User: The target is the protein with UniProt accession F1RD40, possibly a single domain of it: FNISVQSGYEAISQELCVVTCLKDLTSVVDIKTSSRPAMIGSLTDGSTETFWESGDEDKNKTKSITISCVKGINASYVSVHVDNSRDIGNKVTSMIFLCGKAVEDLCRIKQIDLDSRHMGWVTSELPGGDHHVIKIELKGPENTLRVRQVKVLGWKEGESIKIAGQISASVAQQKNCEA

The starting antibody Fv is: VH: QVQLVQSGAEVKKPGASVKVSCKASGYTFTSYDINWVRQATGQGLEWMGWMNPYSGDTYYAQKFQGRVTMTRNTSISTAYMELSSLRSEDTAVYYCAREGWDYNYFDYWGQGTTVTVSS VL: QSVLTQPPSVSAAPGQKVTISCSGSSSNIGDNYVSWYQQLPGTAPKLLIYDNNKRPSGIPDRFSGSKSGTSATLGITGLQTGDEADYYCGTWDSSLEAGYVFGGGTKLTVL

Predicted structure:
Amino acid sequence: FNISVQSGYEAISQELCVVTCLKDLTSVVDIKTSSRPAMIGSLTDGSTETFWESGDEDKNKTKSITISCVKGINASYVSVHVDNSRDIGNKVTSMIFLCGKAVEDLCRIKQIDLDSRHMGWVTSELPGGDHHVIKIELKGPENTLRVRQVKVLGWKEGESIKIAGQISASVAQQKNCEA
Amino acid sequence: QVQLVQSGAEVKKPGASVKVSCKASGYTFTSYDINWVRQATGQGLEWMGWMNPYSGDTYYAQKFQGRVTMTRNTSISTAYMELSSLRSEDTAVYYCAREGWDYNYFDYWGQGTTVTVSS
Amino acid sequence: QSVLTQPPSVSAAPGQKVTISCSGSSSNIGDNYVSWYQQLPGTAPKLLIYDNNKRPSGIPDRFSGSKSGTSATLGITGLQTGDEADYYCGTWDSSLEAGYVFGGGTKLTVL
């Protein structure tokens, strides 16, 4: 049947249409933290009850999570889950999102500020194009902070579409293909 | 091309202070932390601390707390390490090193500055 | 005594393989990224490996790094006389006196 992440897709020609289904790519990207790399598993285990907490090696430094994509992996969104209501001494009040082809070529995409009671996901859309590195700089009022999950959504080359059920790219052109 | 060029050799008496400079070129000086590492003759490497050139923030190894001061002058892209109350055990080569942007590795090193402490 | 323990020396013939171990604890190697440095005679150290197993640009792939538990290993294949140097592991240590620590160093002799 149908399909999933594409909206408004009745305007797309069947012959030119590649219906892209966003997938959770978190398990196939390389994730590095600015400190306590032994806790990286807490960022990717699917649980908001576990956390990565920044450590001594980045005390008084900018804390960060860096995501590297191998060739063929195309990240479209990155989402970060924090819980300032539980992590009272480890709050995250600002996130700066950067991306680029390499760590030395990162460009700032956006900054998102969070109130001291924020609980939930913070999502940044990534610009299109050929980026292989995403960096999230994290700030808070304390010398340590906590992040509870990271998700990367996107697509793999060669796996760009699977039309749910019965819809082909040809059917995606029509308004009534919402079935 | 990244380069760190340090000041020349120093000879000091016990109780004096020494200030070693480290001039950076080939990259944005304020974007990378500078670390200081020393090495006594025939001995291993000993980490002394780091300094953030943007903010001026520092973190010193416990052994040197109270005797070391790390500073910078951003207008000339230069880091400094000052060690006071020198002892003969402080005789060593002192290196500045650039920490990678994501921390905990030193990707470029200065040539070293020999400091000799003798009476 | 170094917080990170390395053998004082290793040797091998040109063309052979050698490994250099670095033993630590959960507060350093276990929890943190490991780096390796080469120091040629009379020169400053040079980064060989960072993030346990990554090579900076310009380091040939005959240098490799790995980490298991509280131990790290530097591997060197295809030994050349120019590889004769001191080799140091390094990592952050999160113990009571937190800071960066180096191993005691390993002298590699190429016979």

Where do they meet?

Model: All structures and binding effects here are computed predictions, not measurements. HC and LC mark the antibody's heavy and light chains, unlabelled residues are the target's, and numbering is sequential along each chain.

The site is rich in charges. Target K61 forms salt bridges with HC D33 and HC E99, K32 with HC D102 and LC D51, and D30 with LC K54. Among the aromatic contacts, HC W101 lies against V103, and LC W92 against the acidic D56 and E57.

User: What happens with HC W101M and LC D51Q?

Model: This mutant scores far below the start, which remains the working design. Originally, HC W101 rests against T66, V103 and K135, while LC D51 pairs with K32. The mutant cannot be placed reliably, so its contacts are unknown. Losing the ring, the charge or both may be responsible.

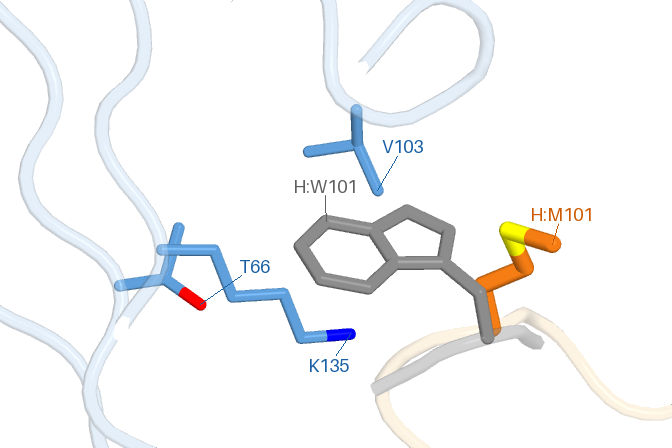
HC W101M is shown with target T66, V103 and K135, with the old side chain gray, the new one orange and target residues blue. These views use one predicted model apiece and draw its polar contacts as dashes; the description keeps to bonds found in a majority of the models.

User: And HC T28R, HC S31D and LC E97D?

Model: Predicted binding is stronger, and this becomes the working design. None of these loop positions holds a target contact before or after. Elsewhere, LC N32 now meets E57 and LC W92 meets K59, suggesting an indirect effect that cannot be assigned to one edit.

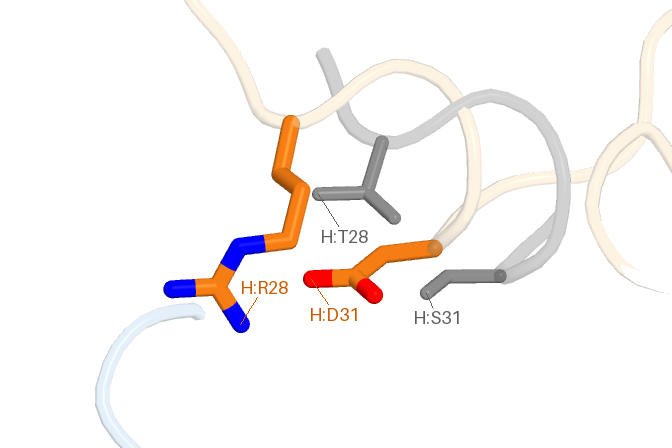
HC T28R and HC S31D are shown, with no target residue near enough to draw.

User: What about HC R28T, LC L96Y and LC D97S?

Model: They bring a slight predicted gain and are carried forward. Neither the old nor the new residues engage the target steadily, but HC W101 adds a hydrogen bond to the V103 backbone, perhaps through a small loop adjustment.

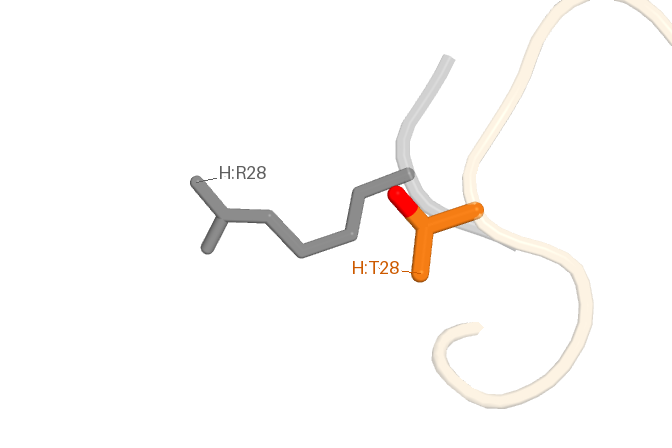
HC R28T is shown, with no target residue within drawing range.

User: How do HC D57S, HC G100A and LC Y96L fare?

Model: They are expected to hurt greatly and are dropped. HC S57 just grazes N60, where aspartate has no steady contact, and the other two positions stay unengaged. The contacts don't explain the loss, though CDR-H3 might need glycine's backbone freedom.

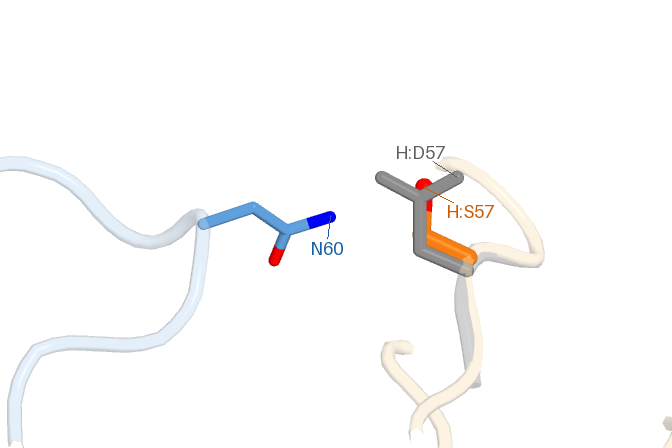
HC D57S appears beside target N60.

User: What of HC D31E, LC S94N and LC Y96L?

Model: Predicted binding is much weaker, so the working design stands. Of the replaced residues, only LC S94 in CDR-L3 contacts the target, through a hydrogen bond to D56. The longer asparagine may fit poorly there, but the mutant has no dependable bound model and the edits are not separated.

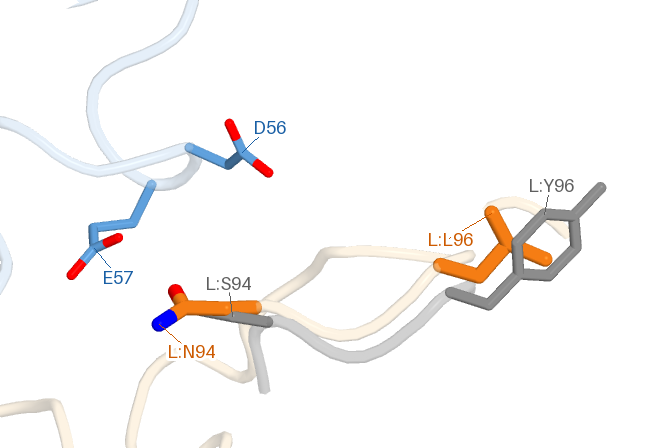
LC S94N and LC Y96L appear with target D56 and E57.

User: Suppose the edits are HC D31N, LC N32H and LC Y96L?

Model: The mutant scores about level with the working design and is not adopted. In CDR-L1, LC H32 keeps asparagine's contact with E57 and adds a hydrogen bond; the other edited positions hold no contact. HC W101 gains contact with T66 and K135, but it and LC Y33 lose hydrogen bonds to the target backbone. These changes may cancel.

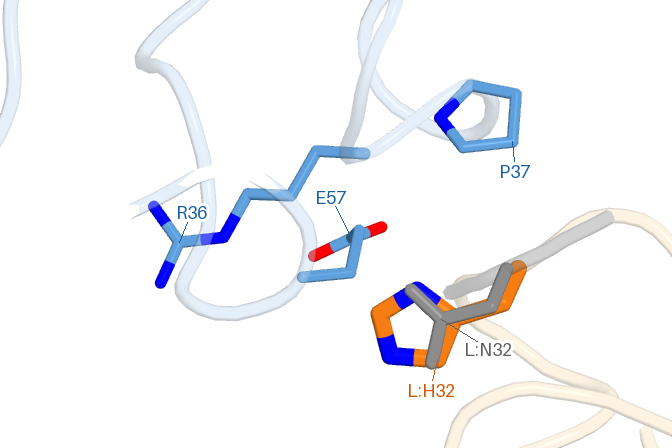
LC N32H is shown among target R36, P37 and E57.

User: What do HC D102G, HC N104D and LC Y96L do?

Model: They cause a large predicted loss and are discarded. In the working design's CDR-H3, HC D102 holds K32 by a salt bridge and a backbone hydrogen bond, and HC N104 hydrogen-bonds to E57. Glycine removes a complementary charge, while the new aspartate could repel E57. Both explanations are inferences, since the mutant's placement is uncertain.

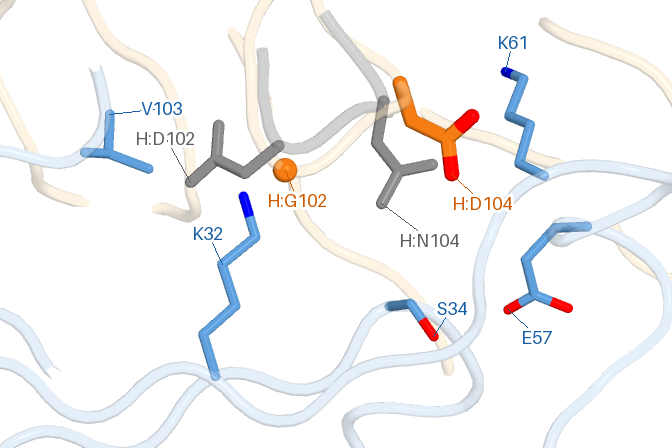
HC N104D and HC D102G are shown with target K32, S34, E57, K61 and V103.

User: And HC Y105H with LC Y96L?

Model: Predicted binding is essentially unchanged, and the working design stays. HC Y105 only brushes K32, histidine makes no lasting contact, and LC position 96 remains unengaged. Neither tyrosine seems to contribute much.

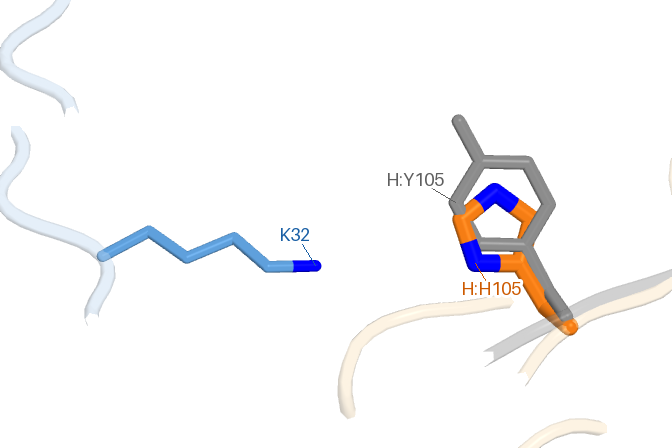
HC Y105H appears near target K32.

User: How about HC D57Y, LC Y96L and LC A98T?

Model: This mutant scores slightly above the working design and replaces it. In CDR-H2, HC Y57 gains a faint contact with N60. LC T98 skims D56 as alanine does, and LC L96 has no steady partner. Such marginal contacts leave the gain unexplained.

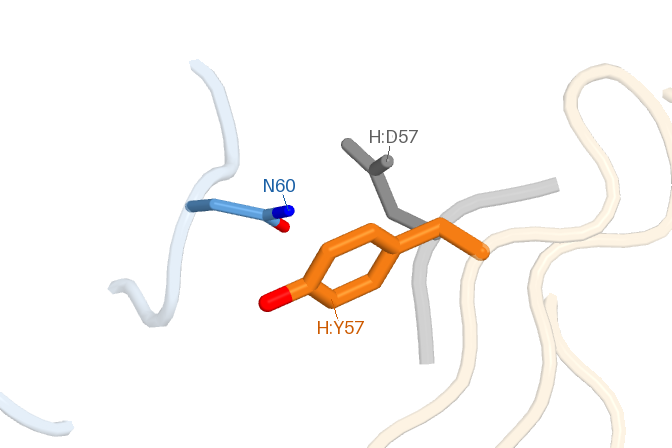
HC D57Y is shown next to target N60.

User: What follows from HC Y57D and HC W101F?

Model: Little change in binding is expected, and neither edit is kept. HC position 57 grazes N60 either way. HC F101 cannot make tryptophan's hydrogen bond to the V103 backbone, but it still lies against V103 and also reaches K135. Nearby, some contacts with K59 and E57 give way to others with K61 and K32. A smaller aromatic ring appears sufficient here.

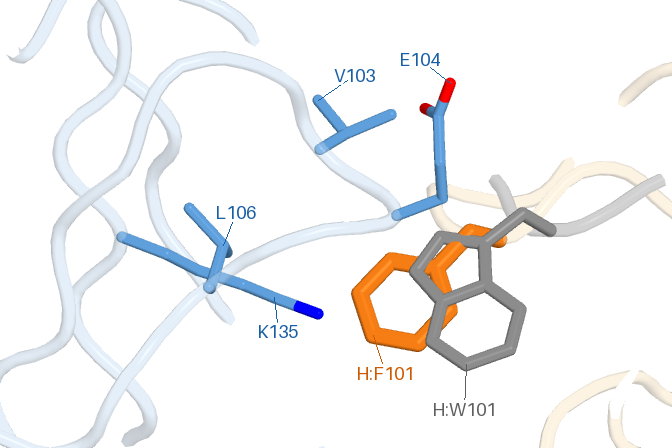
HC W101F is shown with target V103, E104, L106 and K135.

User: And HC Y57D with HC N104H?

Model: Predicted binding is weaker, so the working design holds. HC D57 turns a faint N60 contact into a hydrogen bond. HC N104 hydrogen-bonds to K59 and the E57 backbone, whereas histidine bonds to the S34 backbone while still touching E57. Despite new hydrogen bonds elsewhere, HC E99 loses its salt bridge to K61. Because HC Y57D is tolerated in the previous mutant, the bulkier histidine is the likelier cause.

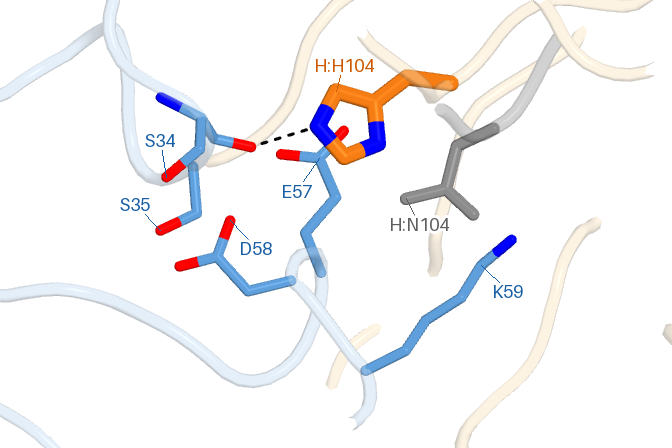
HC N104H is shown with target S34, S35, E57, D58 and K59.

User: What does HC W50Y do alone?

Model: It scores about the same and is not carried forward. Either ring rests against K59, and LC W92 gains a hydrogen bond to D56. Both aromatic faces probably suit the lysine's hydrocarbon stem.

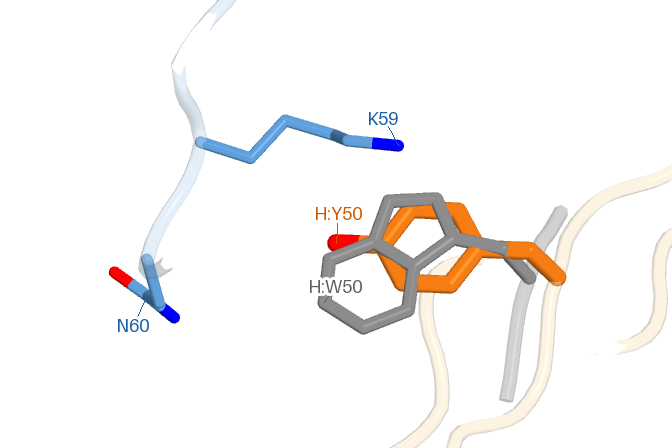
HC W50Y appears with target K59 and N60.

User: What about LC N32K and LC G90A?

Model: The pair is expected to help and enters the working design. LC K32 keeps the contact with E57 and adds a salt bridge to it, although it sits near the positive R36. LC D31 now pairs with R36, possibly easing that repulsion. HC D102 and LC W92 gain hydrogen bonds, while HC N104 and LC Y33 give up some contacts. LC position 90 has no steady contact either way, so lysine is the plausible contributor, though it is not isolated.

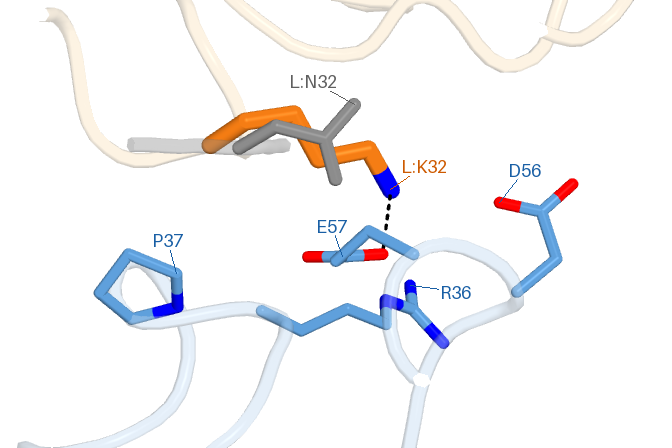
LC N32K is shown among target R36, P37, D56 and E57.

User: And HC Y57D, LC S35H, LC A90G and LC T98A?

Model: The mutant scores above the working design, and all four edits are kept. HC D57 hydrogen-bonds to N60 where tyrosine simply leans against it. LC positions 35 and 90 remain unengaged, and LC position 98 still just skims D56. Elsewhere, HC D33 gains a salt bridge to K59. The added polar contacts may explain the gain, but no single edit can take the credit.

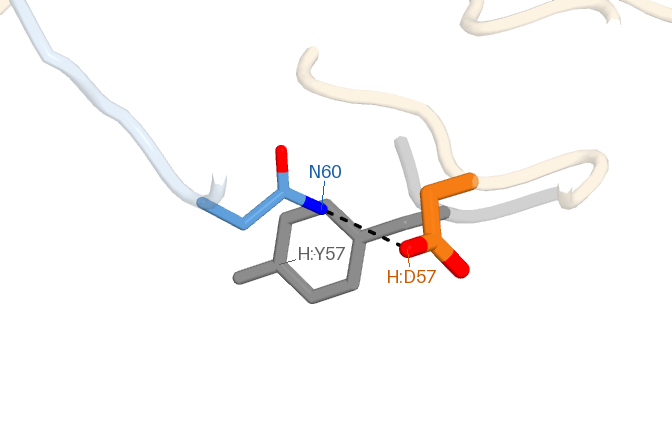
HC Y57D appears beside target N60.

User: Which design is best overall?

Model: That mutant, which scores far above the start and has a confidently modelled interface: VH: QVQLVQSGAEVKKPGASVKVSCKASGYTFTDYDINWVRQATGQGLEWMGWMNPYSGDTYYAQKFQGRVTMTRNTSISTAYMELSSLRSEDTAVYYCAREGWDYNYFDYWGQGTTVTVSS VL: QSVLTQPPSVSAAPGQKVTISCSGSSSNIGDKYVHWYQQLPGTAPKLLIYDNNKRPSGIPDRFSGSKSGTSATLGITGLQTGDEADYYCGTWDSSLSAGYVFGGGTKLTVL

Its net edits are HC S31D, LC N32K, LC S35H and LC E97S. Of these residues, only LC K32 contacts the target steadily.

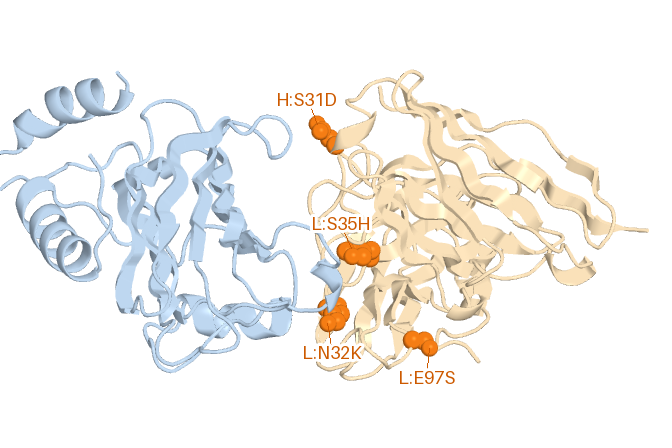
The whole final complex shows the target in pale blue and the binder in pale orange, with side chains that differ from the start as orange spheres.

User: So what does this target want from a binder?

Model: The predictions favor acids facing its basic residues: HC D33 and HC E99 at K59 and K61, LC D51 at K32, LC D31 at R36, and HC D102 lying against K32 while pairing with K135. They favor lysines facing its acids, with LC K32 at D56 and E57 and LC K54 at D30.

Aromatic rings supply the packing, through HC W50, HC W101, HC Y103, LC Y33 and LC W92. Tyrosine appears acceptable at HC position 50, as does phenylalanine at HC position 101. Short polar side chains add hydrogen bonds, from LC S94 to D56 and between HC D57 and N60.

The predictions disfavor removing the ring at HC position 101 or the charge of HC D102 or LC D51, enlarging HC G100 or LC S94, and replacing HC N104 with aspartate or histidine. Each of these cautions rests on combined edits, so the individual costs remain uncertain.